# Mutating a nanobody against a Myxococcota HEAT repeat protein

The target was a HEAT repeat domain-containing protein from Myxococcota. Its site was a largely helical surface mixing nonpolar side chains with aspartates.

Target sequence: MVFGLFSKEKSLQKTIEKATNKLAQQVDRMGALEKLREEATEEALFGLCKRFGVTSMKGVEDEQEKHWVVETLVAKGSAALPPLVKYMKGAQQLAFPLRVLERIADKPKVLEVVDEIFASEPPGYVRMPERRIDLMRWYSEWKPATDAEVVDRLAPYVVDFDENSRFTAIEGLDGKDPEKIAPPLITALLRPEEESGRIKRTIVEVLAKSKAPLGDQAAHVTAAIQGAGPLADDFKVDGAIVKKR

Starting nanobody: EVQLQASGGGLVQAGGSLRLSCAASGRTFSLLAFAWFRQAPGKEREFVTAISPIGSRTSYTDSVKGRFTISRDNAKNTVYLEMNSLKPEDTAVYYCATGWALALLNPSEPSKYNYWGQGTQVTVSS

Co-folded model of the target and the binder:
């Protein structure tokens, strides 16, 4: 009994190592992934999730294998949910796990998991911001979320430390309710610490496209556009709205 | 750094109304969640209500539902608490607090809030 359990655990770990070996041939990784699918224990399904966190040498093969894992976990349905959530709590890349989650859980469960991850990702410096970037990008496009729900969750990141994180948050507000997106975007535009021309242009483009109401901040936004040289060539404020010239 | 100034407290008879204000300093108001807590003499600080950065989510403790309304004005950097149908048991020092939107997952937990105001006294006489 004890020796059988020890041997099975070692065999499972060796299979997971094969499935996540970025230097192996695709046929060898797929063979291991198929074994994990057949095993189908919680530990084996968690092992399948680990493929998402490894980028193999050939991009086409990498995408094919991760998509295969997505479909495999979706086919397991609710049995995949506990190991998936466990994996997501520590994962640095969330794009593929989120595609599984939205297909195997209902809206209340998806919100529970996603909001717990947002709570673990406060704005500020992190070495690897991919986790929050993946989450924000996915959430802004997740159809069951209302505009207000998206804005409430992404707004804190329009002033995040990482420029790509700020960019993702600002892009995620694009196309949302103009009255709701205006305050966080104006805050981000007017902060003195924002020195990125790309970020400032992205904010101004979103404000213009959405016709976001500037209200009593119109003069401050005018000054910010005029002070950012190239933006003044392309944009103006008229009627408390940012407009393309 | 965010600084919070709560005001609008006072003495009111039961059944009366008060409006509390929480003015916030700094440029990040529209990115933050806000809450009101209260502390009666001899009791622990308790959660009253919270509001998300743009006001799309609000939360109320059961004893104030239907009587209290939280709102925010992002242009004025101010959060409001409209208190109607006041009862003697509403007597307390009311504190506003703020944190990232994350506080709305467990709004009743004081540890989720990074900055606190000094408080304003509300006294409801019978």
């Amino acid at each position: 009994m004890v020796f059988g359990l020890f041997s099975k655990e070692k065999s499972l770990q060796k299979t997971i190592e094969k499935a996540t070996n970025k230097l192996a041939q695709q046929v060898d990784r797929m063979g291991a992934l198929e074994k994990l699918r057949e095993e189908a224990t919680e530990e084996a399904l968690f092992g399948l999730c680990k493929r998402f966190g490894v980028t193999s040498m050939k991009g086409v093969e990498d995408e094919q294998e991760k998509h295969w894992v997505v479909e495999t976990l979706v086919a397991k349905g609710s049995a995949a949910l506990p190991p998936l959530v466990k994996y997501m709590k520590g994962a640095q890349q969330l794009a593929f796990p989120l595609r599984v989650l939205e297909r195997i859980a209902d809206k209340p469960k998806v919100l529970e998991v996603v909001d717990e991850i947002f709570a673990s990702e406060p704005p500020g410096y992190v070495r690897m911001p991919e986790r929050r970037i993946d989450l924000m990008r996915w959430y802004s496009e997740w159809k069951p979320a209302t505009d207000a729900e998206v804005v409430d969750r992404l707004a804190p990141y329009v002033v995040d430390f990482d420029e790509n994180s700020r960019f993702t948050a600002i892009e995620g507000l694009d196309g949302k309710d103009p009255e709701k997106i205006a305050p966080p975007l104006i805050t981000a535009l007017l902060r003195p610490e924002e020195e990125s021309g790309r970020i400032k242009r992205t904010i101004v483009e979103v404000l213009a496209k959405s016709k976001a109401p500037l209200g009593d901040q119109a003069a401050h936004v005018t000054a910010a556009i005029q002070g950012a040289g190239p933006l003044a060539d392309d944009f103006k404020v008229d009627g408390a709205i940012v407009k393309k010239r | 750094e965010v600084q919070l100034q709560a005001s609008g407290g006072g003495l009111v008879q039961a059944g009366g109304s008060l409006r509390l204000s929480c003015a916030a300093s700094g440029r990040t108001f529209s990115l933050l969640a806000f809450a009101w807590f209260r502390q009666a003499p001899g009791k622990e600080r308790e959660f009253v209500t919270a509001i998300s950065p743009i006001g799309s989510r609000t939360s109320y403790t059961d004893s104030v539902k239907g009587r209290f309304t939280i709102s925010r004005d992002n242009a004025k950097n101010t959060v409001y608490l409209e208190m109607n149908s006041l009862k003697p048991e509403d007597t307390a020092v009311y504190y506003c607090a703020t944190g990232w939107a994350l506080a709305l997952l467990n709004p009743s937990e004081p540890s989720k809030y990074n900055y606190w105001g000094q408080g304003t006294q509300v006294t409801v006489s019978s």

All structures and effects on binding were computed, not measured. Numbering runs sequentially along each chain, without an antibody scheme.

Initially, the binder's CDR1 lay near target Val159 and Thr187, CDR2 surrounded target Asp152, and CDR3 covered the target stretch from Asp115 to Pro123. Each trial was made from, and compared with, the baseline, meaning the best design so far.

## Trial 1: Ile54Thr

In CDR2, Ile54 packed against target Ala148, Val151, Asp152 and Lys180, its backbone hydrogen-bonding to Asp152. With Ile54Thr introduced, predicted affinity rose, and the mutation was kept. Threonine touched only target Val151 and Asp152 but added a side-chain hydrogen bond to the latter. A hydroxyl probably suited that carboxylate better than hydrocarbon did.

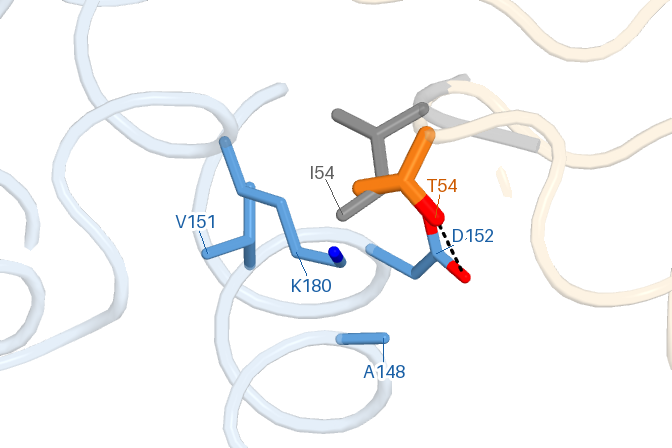
Ile54Thr beside target Val151 and Asp152, with the old side chain gray, the new one orange and target residues blue. These views use one predicted model apiece and draw its polar contacts as dashes; the discussion ignores those that don't recur across predictions.

## Trial 2: Thr54Leu/Asn114Lys

Thr54 bonded to target Asp152, while Asn114 in CDR3 had no lasting contact. Thr54Leu/Asn114Lys was predicted to be highly unfavorable for binding and was dropped. Leucine reached target Lys180 but lacked the side-chain bond, and binder Pro53 lost its packing on target Asp152. Binder Lys114 found no partner, making the missing hydroxyl the likelier cause.

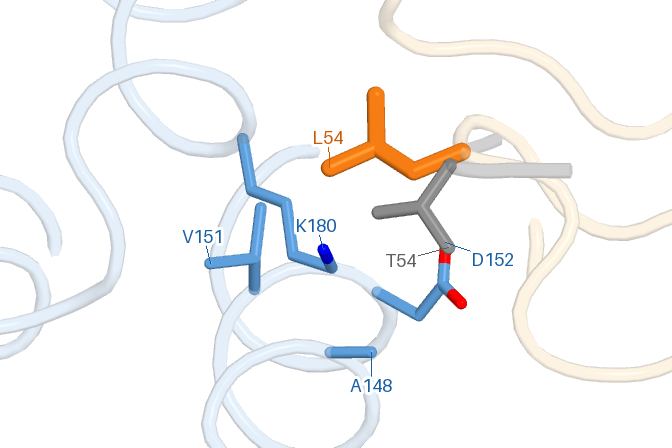
Thr54Leu beside target Val151, Asp152 and Lys180.

## Trial 3: Thr54Gly

Besides its hydrogen bonds, Thr54 supplied packing against target Val151 and Asp152. Following Thr54Gly, the target was expected to be bound far worse than by the baseline, so threonine stayed. Glycine kept only the backbone bond. Neighboring binder residues gained contacts, which apparently could not replace the side chain.

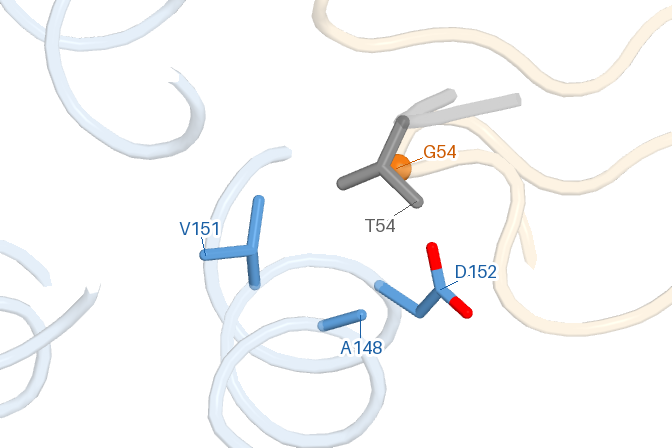
Thr54Gly beside target Ala148, Val151 and Asp152.

## Trial 4: Pro53Leu

Pro53 in CDR2 rested on target Asp152. Between the baseline and the Pro53Leu variant, the better predicted binder was the variant, which was carried forward. Leucine extended the packing to target Ala155 and Pro156 and made a backbone hydrogen bond to Asp152, although binder Leu31 lost target Val158. Proline lacks an amide hydrogen, so gaining that donor plausibly helped.

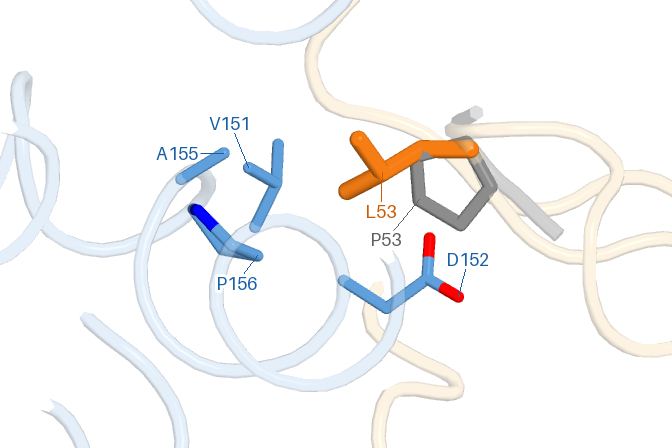
Pro53Leu beside target Asp152, Ala155 and Pro156.

## Trial 5: Leu102Gly/Leu104Ile

In this baseline's CDR3, Leu102 touched target Tyr157, and Leu104 had no stable partner. With Leu102Gly/Leu104Ile introduced, computed affinity rose, and both were kept. Neither new residue consistently touched the target, though binder Arg27 gained packing on target Pro192. The local contacts did not explain the improvement.

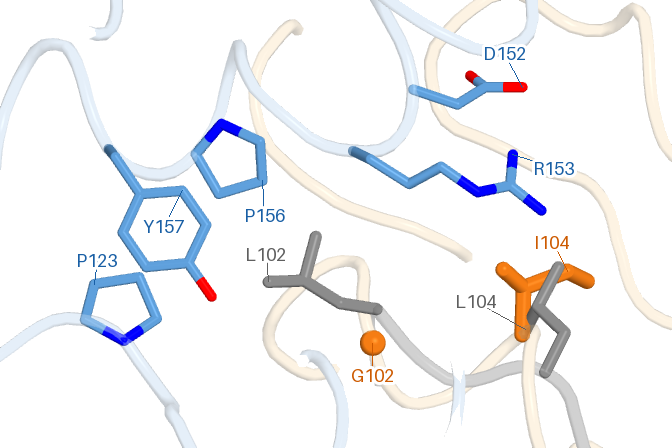
Leu102Gly/Leu104Ile with target Pro123, Arg153, Pro156 and Tyr157.

## Trial 6: Arg27Tyr/Ser30Tyr

In CDR1, Arg27 lay against target Pro192, and Ser30 hydrogen-bonded to target Thr187 and the Pro183 backbone. Arg27Tyr/Ser30Tyr was modelled as strongly unfavorable for binding and was discarded. Tyr27 touched target Arg191 and Pro192 and bonded to Glu193, but Tyr30 lost both of serine's bonds. That loss may have outweighed the gains.

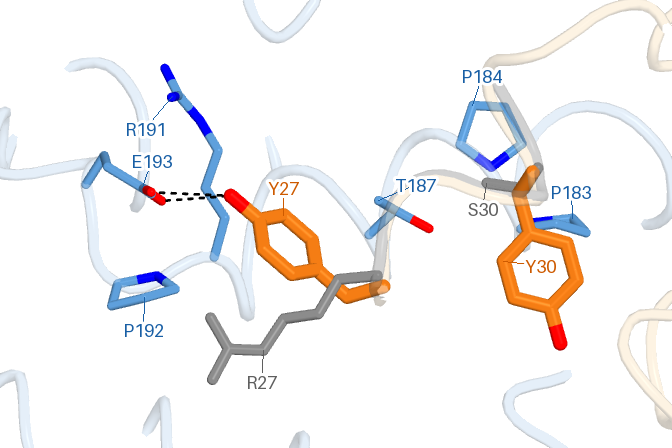
Arg27Tyr/Ser30Tyr with target Pro183, Thr187, Pro192 and Glu193.

## Trial 7: Leu53Ile/Leu105Gly

Leu53 contacted target Val151, Asp152, Ala155 and Pro156, while Leu105 in CDR3 touched target Asp115 and Ala119. Following Leu53Ile/Leu105Gly, the target was predicted to be bound better, and this design became the baseline. Ile53 kept all but the Val151 contact, and the Gly105 backbone hydrogen-bonded to target Asp115. Binder Ala103 gained target Asp152, and binder Ile104 gained target Phe118 and Ala119. Removing bulk may have let CDR3 settle closer, though neither mutation was tested alone.

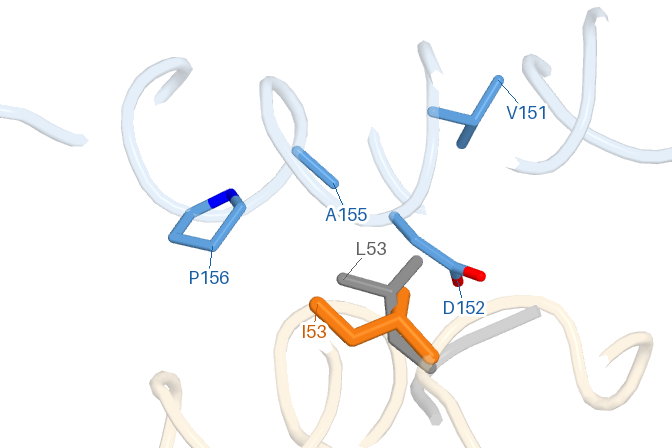
Leu53Ile beside target Asp152, Ala155 and Pro156.

## Trial 8: Ala103Lys

Ala103 in CDR3 sat against target Asp152. Of the baseline and the Ala103Lys variant, the better modelled binder was the baseline. Despite its complementary charge, lysine made no lasting contact. Binder Trp100 gained target Tyr157, but binder Gly105 lost its bond to target Asp115, suggesting that the long side chain unsettled the loop.

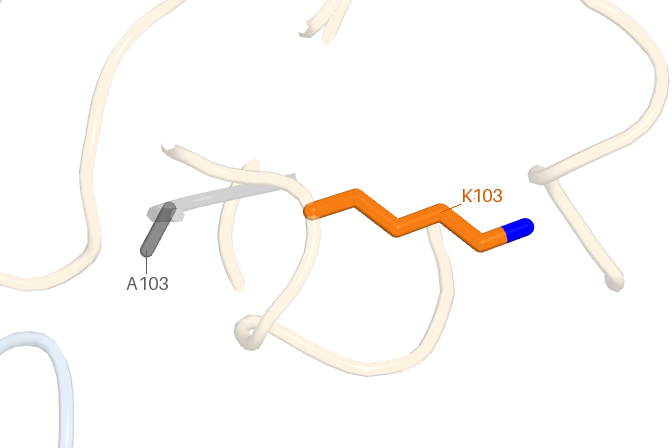
Ala103Lys, with the old binder laid onto the new pose and no target residue near enough to draw.

## Trial 9: Arg27Ser

Arg27 in CDR1 leaned on target Pro192. With Arg27Ser introduced, predicted affinity held roughly steady, and the baseline was retained. Serine only grazed target Thr187, so arginine's packing probably contributed little.

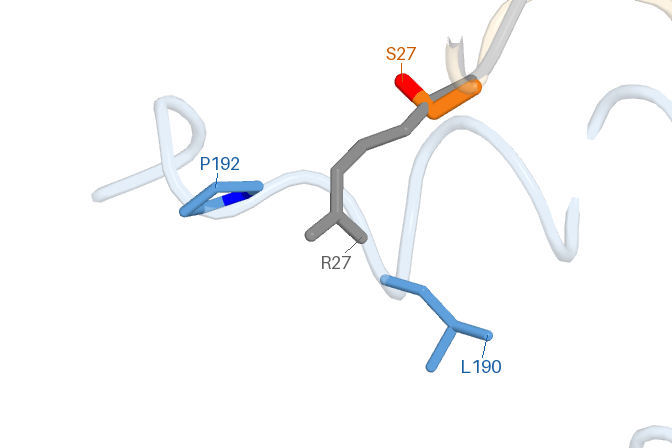
Arg27Ser with target Leu190 and Pro192.

## Trial 10: Leu31Phe/Ile104Arg

Leu31 in CDR1 nestled among target Ala155, Val159, Pro184 and Thr187. Binder Ile104 touched target Asp115, Phe118, Ala119 and Arg153. Leu31Phe/Ile104Arg was computed to be very unfavorable for binding and was dropped. Phenylalanine traded target Ala155 for Pro156, Val158 and Ala188. Arginine bonded to the target Arg153 backbone but lost Ala119, and binder Trp100 lost target Glu121. Either larger side chain could have strained the fit.

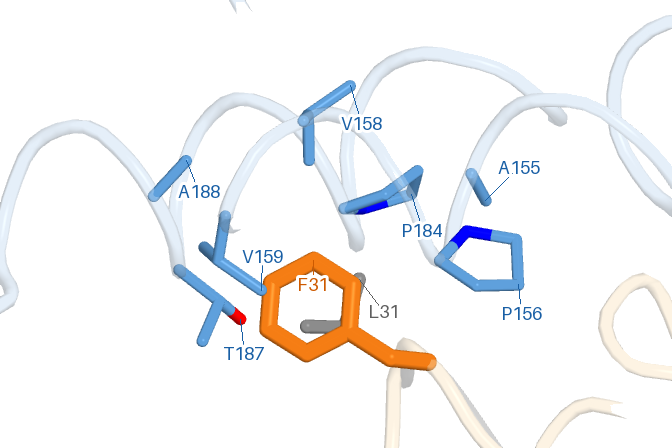
Leu31Phe among target Ala155, Val159, Pro184 and Thr187.

## Trial 11: Leu31Met/Ile53Val

Binder Leu31 and Ile53 both touched target Ala155, with Ile53 also covering target Asp152 and Pro156. Following Leu31Met/Ile53Val, the target was expected to be bound much more weakly, and the baseline stood. Methionine gained target Val158 and Ala188 but lost Ala155, while valine reached only Asp152. CDR3 packing also thinned. Poorer coverage around target Ala155 and Pro156 was a plausible cause.

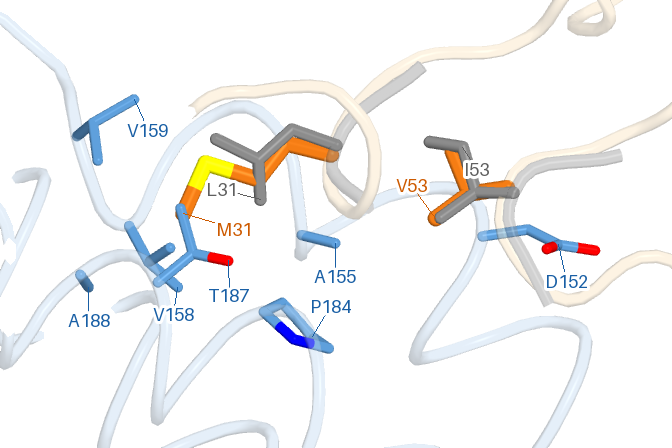
Leu31Met/Ile53Val with target Asp152, Ala155, Val159 and Pro184.

## Trial 12: Ser52Lys

Ser52 in CDR2 hydrogen-bonded to target Asp152. Between the baseline and the Ser52Lys variant, the stronger predicted binder was the baseline. Lysine lay against the aspartate without forming a salt bridge, suggesting that a well-placed hydroxyl mattered more than opposite charge.

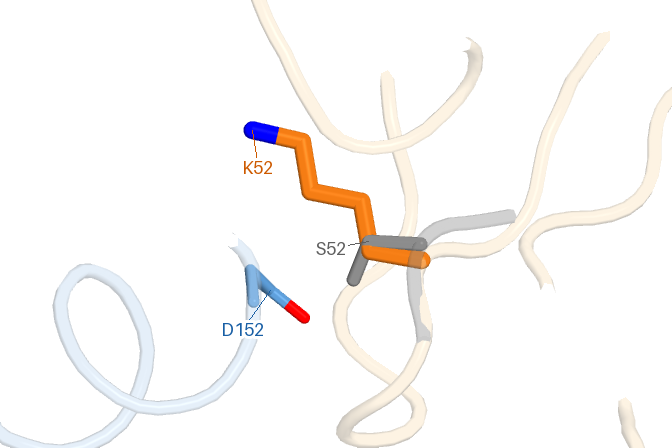
Ser52Lys beside target Asp152.

## Trial 13: Thr28Leu/Ser52Ile

Thr28 in CDR1 brushed target Thr187, and binder Ser52 bonded to target Asp152. Thr28Leu/Ser52Ile was predicted to be severely unfavorable for binding and was discarded. The pose shifted, leaving Leu28 without stable contact and Ile52 scarcely reaching the aspartate. Binder Ile53 lost its backbone bond and its packing on target Ala155. Disruption of CDR2's hydrogen bonds probably contributed.

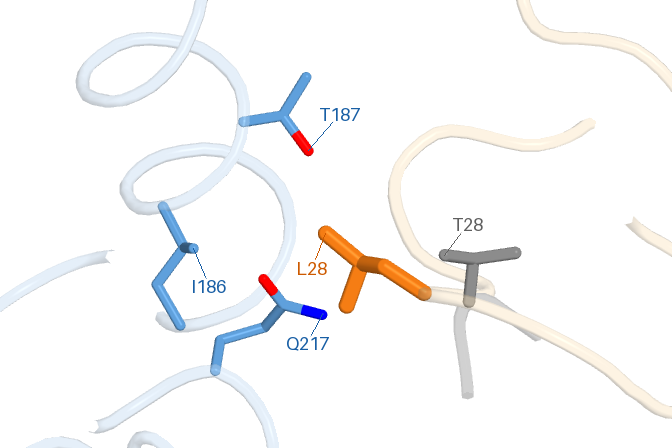
Thr28Leu with target Ile186, Thr187 and Gln217, the old binder laid onto the new pose.

## Trial 14: Ser52Thr/Ile53Met

Binder Ser52 and Ile53 both bonded to target Asp152, and Ile53 touched target Ala155 and Pro156. With Ser52Thr/Ile53Met introduced, modelled affinity fell, and neither was kept. Both bonds survived, but methionine lost Ala155 and threonine added packing against Asp152. Shape, at either position, seemed to matter alongside hydrogen bonding.

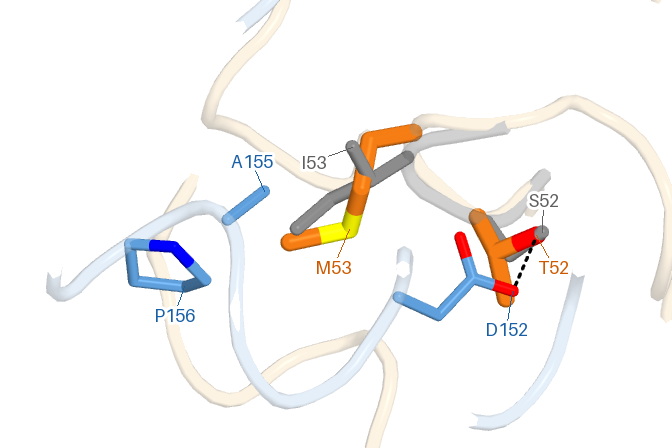
Ser52Thr/Ile53Met beside target Asp152, Ala155 and Pro156.

## Trial 15: Thr54Ser/Gly105Ala

Binder Thr54 now packed against target Val151, Asp152 and Lys180, and binder Gly105 bonded to target Asp115. Following Thr54Ser/Gly105Ala, the target was predicted to be bound worse than by the baseline, which stayed. Serine kept threonine's hydrogen bonds but exchanged packing on target Asp152 for Ala148. Alanine lost glycine's bond, and neighboring CDR3 contacts thinned, perhaps because its methyl held the loop away.

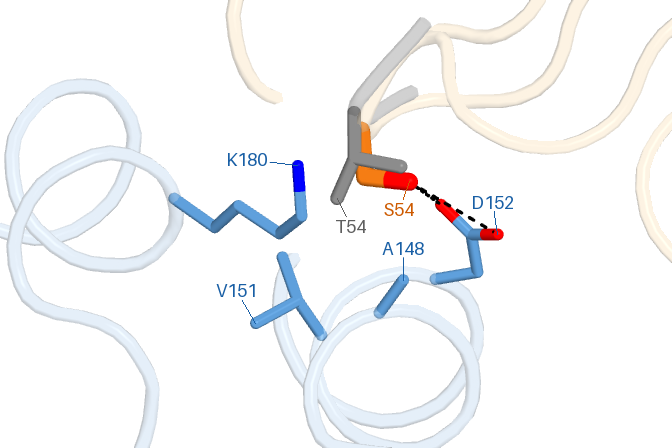
Thr54Ser beside target Ala148, Val151, Asp152 and Lys180.

## Trial 16: Ser52Gly/Thr54Leu

Binder Ser52 and Thr54 each offered target Asp152 a hydroxyl. Of the baseline and the Ser52Gly/Thr54Leu variant, the better computed binder was the baseline, by far. Glycine had no stable contact, and leucine touched target Ala148, Val151 and Lys180. Binder positions 52 to 54 lost every hydrogen bond to the aspartate, which likely drove the decline.

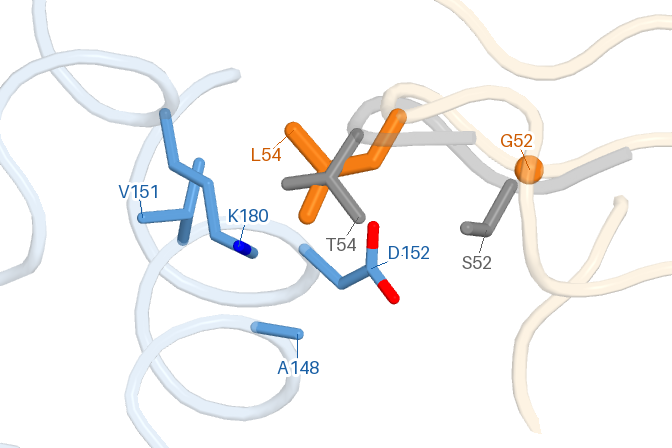
Ser52Gly/Thr54Leu with target Ala148, Val151, Asp152 and Lys180.

## The final design

The best design came from trial 7 and carried Pro53Ile/Ile54Thr/Leu102Gly/Leu104Ile/Leu105Gly. It was predicted to bind far better than the start, with a confidently modelled interface.

Final sequence: EVQLQASGGGLVQAGGSLRLSCAASGRTFSLLAFAWFRQAPGKEREFVTAISITGSRTSYTDSVKGRFTISRDNAKNTVYLEMNSLKPEDTAVYYCATGWAGAIGNPSEPSKYNYWGQGTQVTVSS

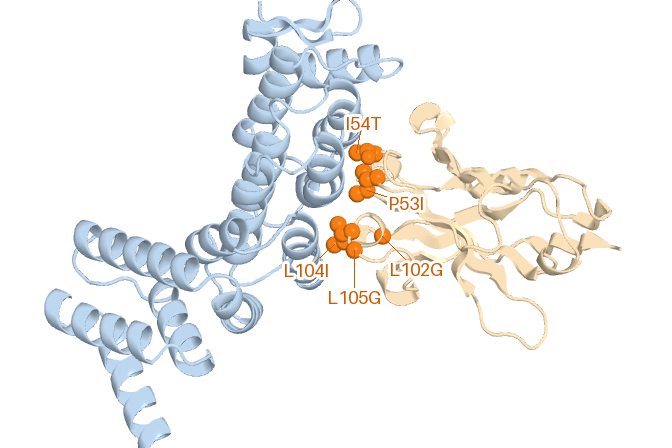
The final complex, with the target pale blue, the binder pale orange and side chains differing from the start as orange spheres.

## What this target wants from a binder

The predictions favored a CDR2 that surrounded target Asp152 with hydrogen-bond donors: serine at 52, threonine at 54 and a backbone amide at 53, where isoleucine or leucine also covered target Ala155 and Pro156.

In CDR1, favored designs kept Ser30 for hydrogen bonding and Leu31 for nonpolar packing, while position 27 tolerated serine. In CDR3, Trp100, never mutated, spread over target Phe118, Pro122, Pro123 and their neighbors. Small residues at binder positions 102, 103 and 105 around a nonpolar Ile104 accompanied a backbone bond to target Asp115.

The predictions argued against removing CDR2's hydroxyls, placing lysine at binder positions 52 or 103 merely because an aspartate was near, and enlarging positions 30, 31 or 105, although that last evidence came from paired mutations.